# Comparing substitutions in a nanobody against histidinol-phosphatase

The target is histidinol-phosphatase from Actinomycetes.

Target sequence: MARRWFAHEGGGAFTIDVRGGVRQIHVSKVAEVADASISFSGLRGWRLVGLAEKFNAFAERCWRQRAYGDFWSHLLVAEGGVDISTEPELKLWDMAPLDVIVREAGGRFSSIAGVDGPHGGDVIATNGLLHQYVIDALT

Starting nanobody (numbered sequentially, not by an antibody scheme): QLQLVESGGGLVQAGGSLRLSCTASGSIGEAGWFRQGPGKEREFVAYIVADDGETYYADSVKGRFTISRDNAKNTLYLQMNSLKSEDTAVYYCAAHKDPYSSTGVWGKGTRVTVSS

Here is the predicted structure of the unmutated complex.
Amino acid sequence: MARRWFAHEGGGAFTIDVRGGVRQIHVSKVAEVADASISFSGLRGWRLVGLAEKFNAFAERCWRQRAYGDFWSHLLVAEGGVDISTEPELKLWDMAPLDVIVREAGGRFSSIAGVDGPHGGDVIATNGLLHQYVIDALT
Amino acid sequence: QLQLVESGGGLVQAGGSLRLSCTASGSIGEAGWFRQGPGKEREFVAYIVADDGETYYADSVKGRFTISRDNAKNTLYLQMNSLKSEDTAVYYCAAHKDPYSSTGVWGKGTRVTVSS
């Protein structure tokens, strides 16, 4: 599969358009939960990990809820298309490139417990400004 | 741990050419060149993808610069032709050891100065 995004630590995050043009990408600057767009794959996974009530309560505080699904949600955070993306389960090989891309776009990538990096088995990706709100809501 | 060493920088007249090399201590996955001019932020120059070897360039260097690699030598190249004074910068290579690594590595840089 052709890669559409790349990043190196200290070098920024980039996307490649369909014509092969390369542009640098950045997270959004949304700072209030009431103004935030939140993306997630679906609601069943949250019930299976016992977080459905906390997740639903937090999502209702957000301005907009979108179920984009899979790894696209985290890349939308890196491009500034949504402000928060979180999943109750994600495989490591799916997360490793996303971690560096989100961070180099100026965002934050952690487990739900707040441990930075791609190793948590679950994930919160945000524009950075909203990250602690999500951790607090889900723990 | 993967290590990268750039070489080939130097002083060159506008319109001239240089070839930069980046030698890795082991195999590299995907890799690219970045540069930092005086008083500027580091900027993207060129990139080569691991799987099919497709190449991508910043608009400012398209048609003048060519990225390539020699997997047998673990070496990445940047051929720079038709150099301009705005190409003056420290040039860095960056690479991932494998496609699943979240951390890339950087070389120490090689300086290119283009005089008018």

All structures and binding outcomes here are computed predictions, not measurements.

## Candidate 1: T103K

Binder residue T103 sits in CDR3. The starting design, our baseline, cannot be placed reliably on the target, so its contacts are unknown. Introduced into the binder, T103K leaves predicted affinity about the same. The added positive charge brings no clearer placement, and T103 stays.

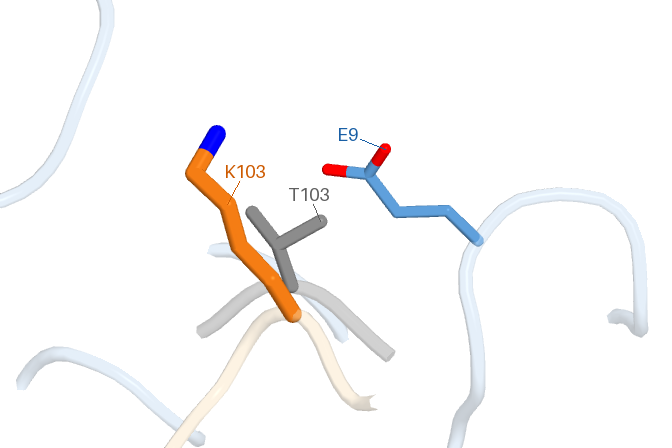
T103K near target E9, with the old side chain in gray, the new one in orange and the target in blue. Here and below, any dashes link polar atoms that lie close in one sampled model; the text counts only contacts that most of the models share.

## Candidate 2: T103I

Isoleucine keeps the branching of the same threonine but drops its hydroxyl. Once T103I is introduced, the nanobody is predicted to become a weaker binder, and its position remains uncertain. Since lysine is tolerated, this site may prefer a polar side chain, though no contacts confirm that. The baseline is unchanged.

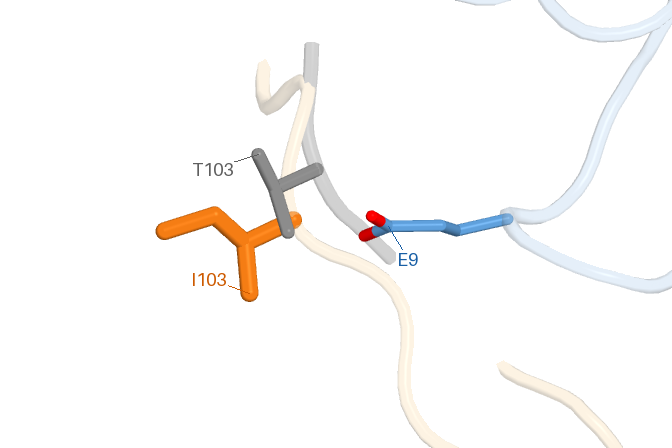
T103I shown with target E9.

## Candidate 3: Y47S

The binder's Y47 lies at the start of CDR2, with no partners that can be assigned in this baseline. After Y47S, the nanobody is expected to bind more loosely. Trading a large ring for a small side chain could remove useful packing surface, but the model is too uncertain to show it. Y47 is kept.

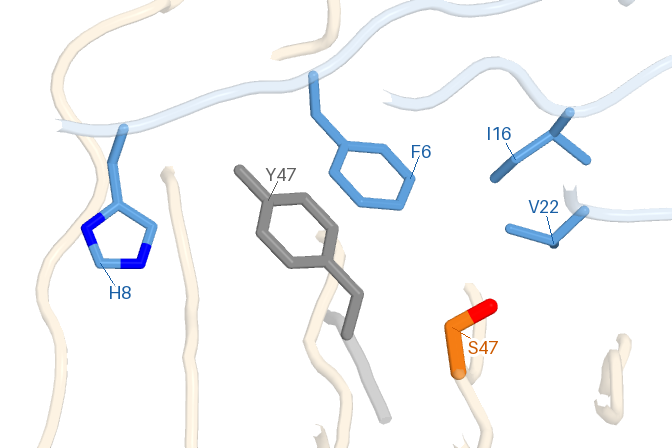
Y47S shown with target F6, H8, I16 and V22.

## Candidate 4: Y47R

Here the same tyrosine gives way to a long, charged side chain. Relative to the baseline, Y47R reduces predicted binding and is set aside. There is still no dependable placement, but the serine and arginine results together suggest that neither a hydroxyl nor bulk alone replaces the ring.

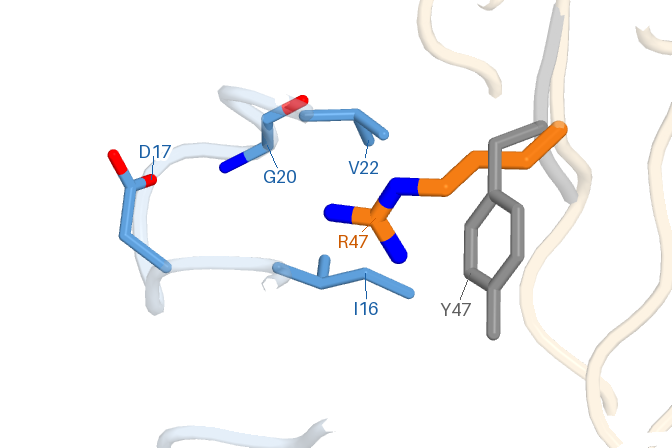
Y47R with target I16, D17, G20 and V22, with the old binder laid onto the new pose.

## Candidate 5: H96T

This substitution puts a short, branched residue in place of a CDR3 histidine whose partners are unresolved. For binding to the target, H96T is predicted to be harmful. Loss of the flat ring may matter, although there are no trustworthy contacts to check. H96 remains.

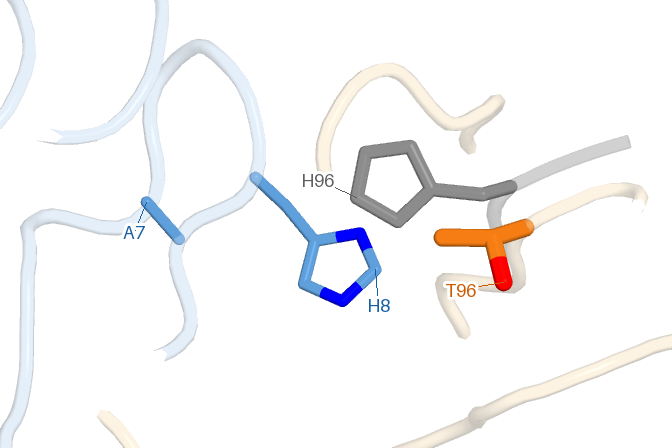
H96T beside target A7 and H8.

## Candidate 6: Y56R

Binder Y56, on the strand leaving CDR2, likewise has no assignable contacts. The calculations indicate that Y56R disfavors complex formation. The binding geometry stays unsettled, so a preference for an aromatic over a charged residue is only a guess. The starting design is still the baseline.

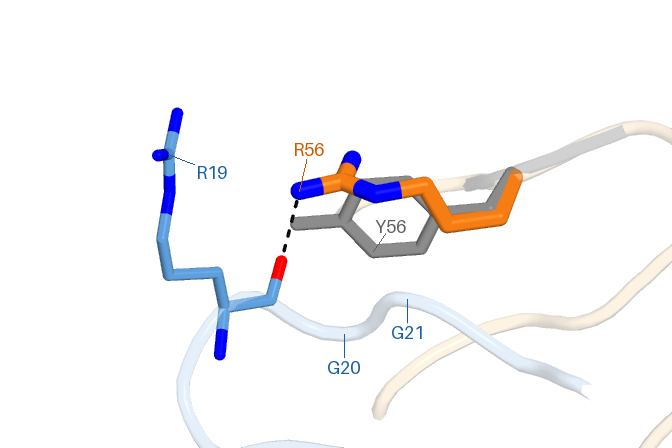
Y56R with target R19, G20 and G21, with the old binder superimposed on the new pose.

## Candidate 7: G104S

G104, late in the binder's CDR3, has no side chain to offer the target. Introducing G104S greatly improves predicted affinity.

The nanobody now takes up a credible position, in which S104 rests against target H8 and hydrogen-bonds to both H8 and the backbone of target E9. Serine plausibly supplies a hydroxyl at just the reach needed, and it may also make the loop less flexible than glycine does. G104S is carried forward as the new baseline.

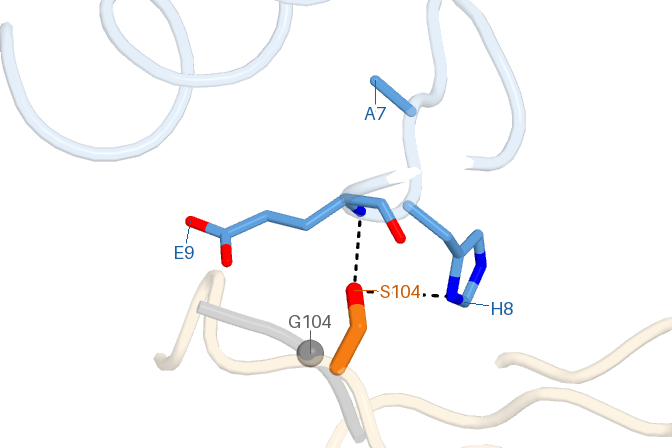
G104S beside target A7, H8 and E9.

## Candidate 8: S104T

Threonine adds a methyl group to the serine that bonds with target H8 and the E9 backbone. Once S104T is introduced, the nanobody is expected to be a far weaker binder.

T104 keeps the serine's contacts, but binder Y47 loses its hydrogen bond to H8, and binder W106 no longer lies against that histidine. The methyl probably disturbs how these neighbors fit around H8, which shows why it pays to look beyond the substituted residue. S104 stays.

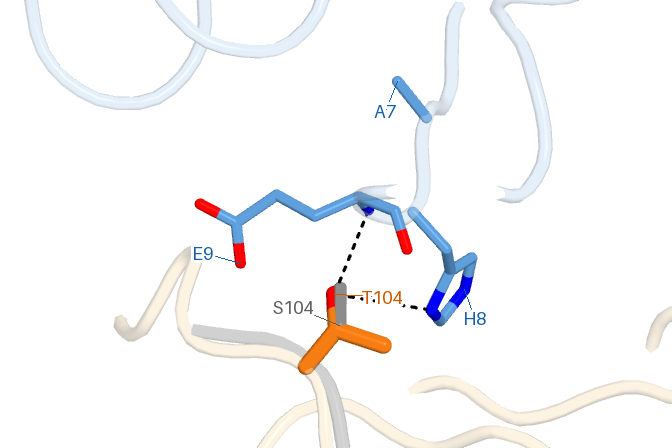
S104T beside target A7, H8 and E9.

## Candidate 9: S104K

Lysine replaces the same serine, putting a long cationic chain by target H8 and E9. After S104K, the nanobody is predicted to bind far more loosely, and it can no longer be placed with confidence. A nearby glutamate can make lysine look attractive, but serine's bond is to the E9 backbone, and the space probably cannot hold so long a residue. The baseline keeps S104.

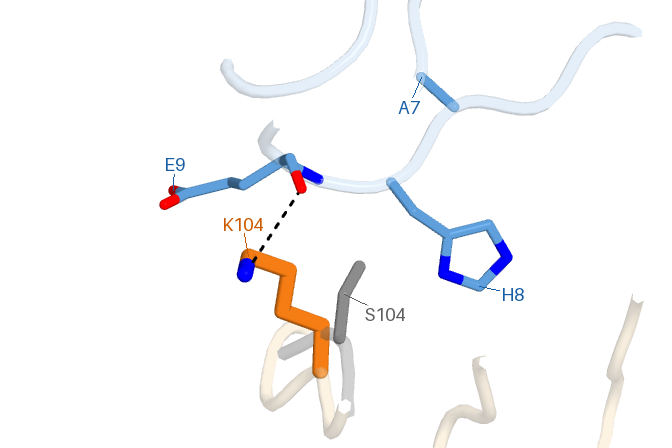
S104K shown with target A7, H8 and E9.

## Candidate 10: A95L

A95, early in the binder's CDR3, only grazes target H8. Compared with the baseline, A95L reduces modelled binding. Leucine makes no more of that contact, while the hydrogen bond from binder S104 to H8 disappears. The extra bulk seems to shift the loop without adding useful packing, so A95 is retained.

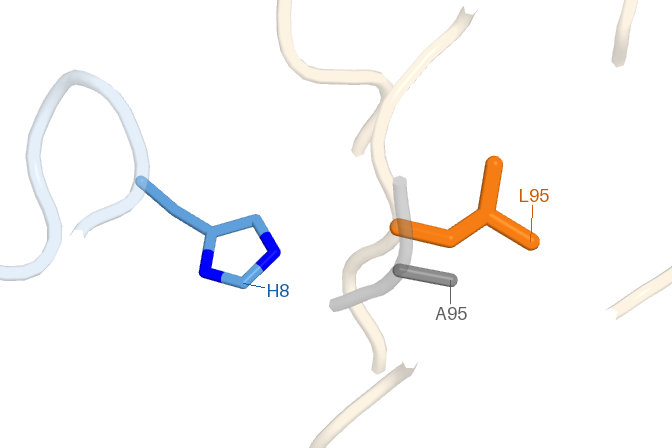
A95L next to target H8.

## Candidate 11: H96Y

In the current baseline, binder H96 hydrogen-bonds to the backbone of target A7 and leans on target H8. For predicted binding, H96Y is inconsequential. Tyrosine reproduces both interactions. Given the threonine result in the starting background, a flat ring with a polar group may be what counts here. The baseline keeps H96.

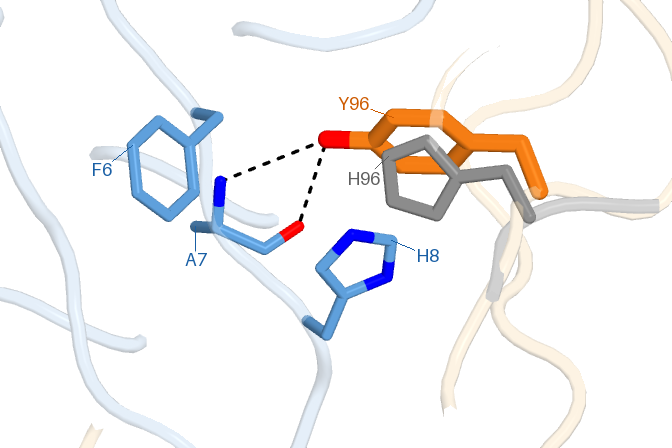
H96Y with target F6, A7 and H8.

## Candidate 12: Y56N

The binder's Y56 now lies across target I16, G20 and V22. The calculations indicate that Y56N strongly disfavors complex formation, and no reliable placement remains. Asparagine is probably too small and polar to cover this nonpolar patch. Arginine's earlier result also fits a need for a broad aromatic face. Y56 stays.

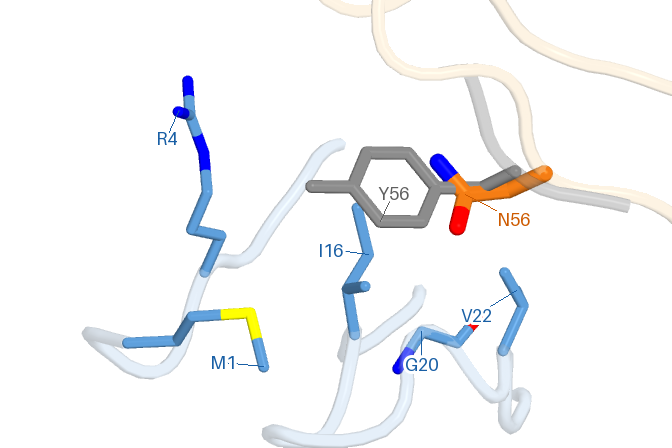
Y56N with target M1, R4, I16, G20 and V22.

## Candidate 13: Y47G

Binder Y47 presses against target F6 and H8 and hydrogen-bonds to H8. Introduced into the binder, Y47G severely compromises predicted affinity, and the complex loses its defined arrangement. Glycine offers neither ring nor hydroxyl and may loosen the strand too. As serine and arginine also fall short, tyrosine's combination of packing and hydrogen bonding appears important, and it is kept.

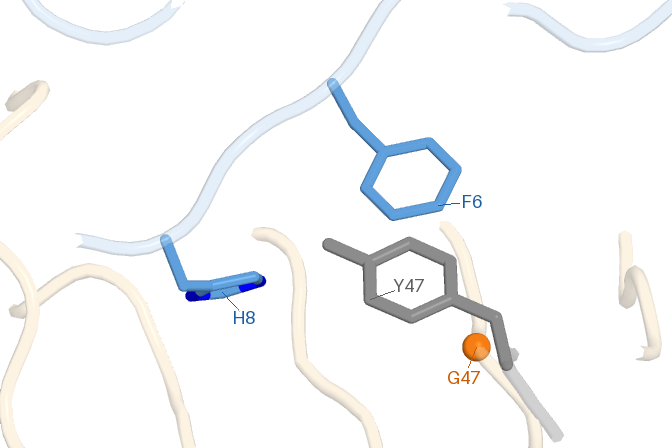
Y47G beside target F6 and H8.

## Candidate 14: S102M

S102, in the binder's CDR3, just brushes A96 and V100 on a target helix. With S102M in place, the nanobody is predicted to bind neither more tightly nor more weakly. Methionine does settle against target P97 and V100, so the contacts alone do not explain the flat result. The cost of ordering a flexible chain may offset the packing. S102 is retained.

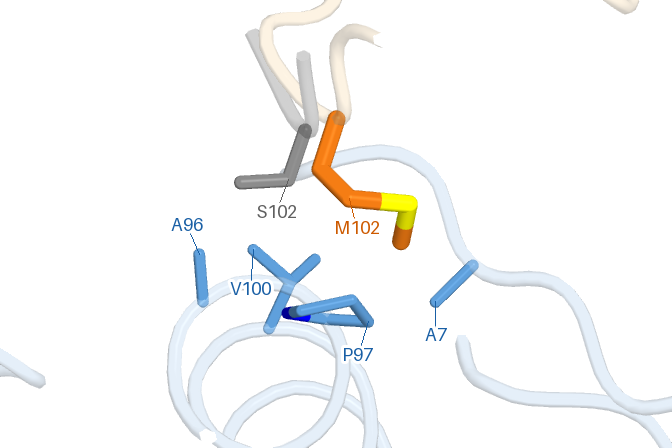
S102M with target A7, A96, P97 and V100.

## Candidate 15: V49F

V49, in the binder's CDR2, sits against target R4. After V49F, the nanobody is predicted to bind more tightly. Phenylalanine keeps the R4 contact and also reaches target F6 and I16. Its larger ring probably fills hydrophobic space that valine leaves open, next to the surface covered by binder Y47 and Y56. V49F is carried forward.

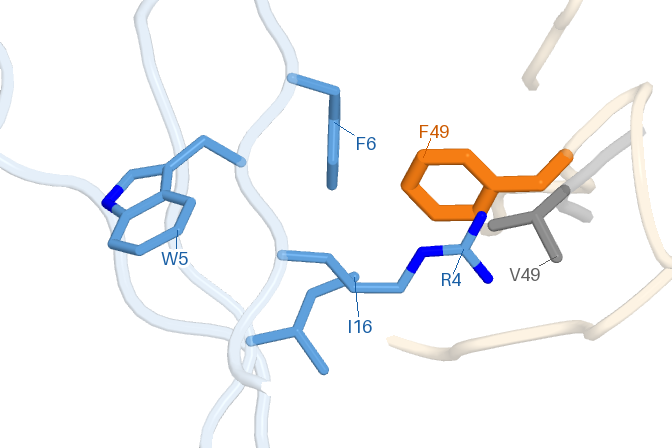
V49F with target R4, W5, F6 and I16.

## What the target wants from a binder

The best design overall combines G104S and V49F. It is predicted to bind far better than the start, with moderate confidence in the modelled interface.

Final sequence: QLQLVESGGGLVQAGGSLRLSCTASGSIGEAGWFRQGPGKEREFVAYIFADDGETYYADSVKGRFTISRDNAKNTLYLQMNSLKSEDTAVYYCAAHKDPYSSTSVWGKGTRVTVSS

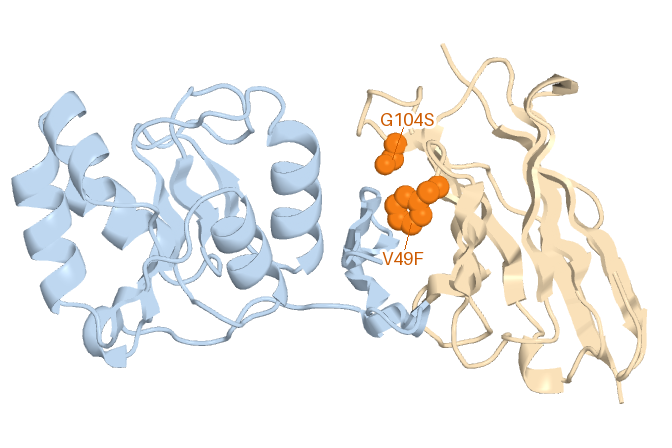
The whole final complex, with the target in pale blue, the binder in pale orange and the substituted side chains F49 and S104 as orange spheres.

The predictions favor a close fit around target H8. Binder Y47 and S104 hydrogen-bond to it, while binder A94, H96 and W106 help enclose it. In the final model, H96 and W106 also bond to the target backbone at A7 and E9, respectively. Among the residues tried, serine is preferred at binder position 104, tyrosine at 47 and alanine at 95, while 96 accepts histidine or tyrosine.

They also favor aromatic cover over the target's strands. Binder F49 meets target R4, F6 and I16, and binder Y56 meets target R4, I16 and G20. The binder's F34 and F44 extend the packing around target F14, and its D51 and D52 form salt bridges with target R4, though no candidate tests these positions.

The predictions argue against removing the rings at binder positions 47, 56 and 96, against side chains larger than serine at 104, and against leucine at 95 or isoleucine at 103. Extra contact with the target helix from position 102 brings no computed gain. Added bulk appears to help where it reaches open hydrophobic surface on the strands and leaves the fit around H8 intact.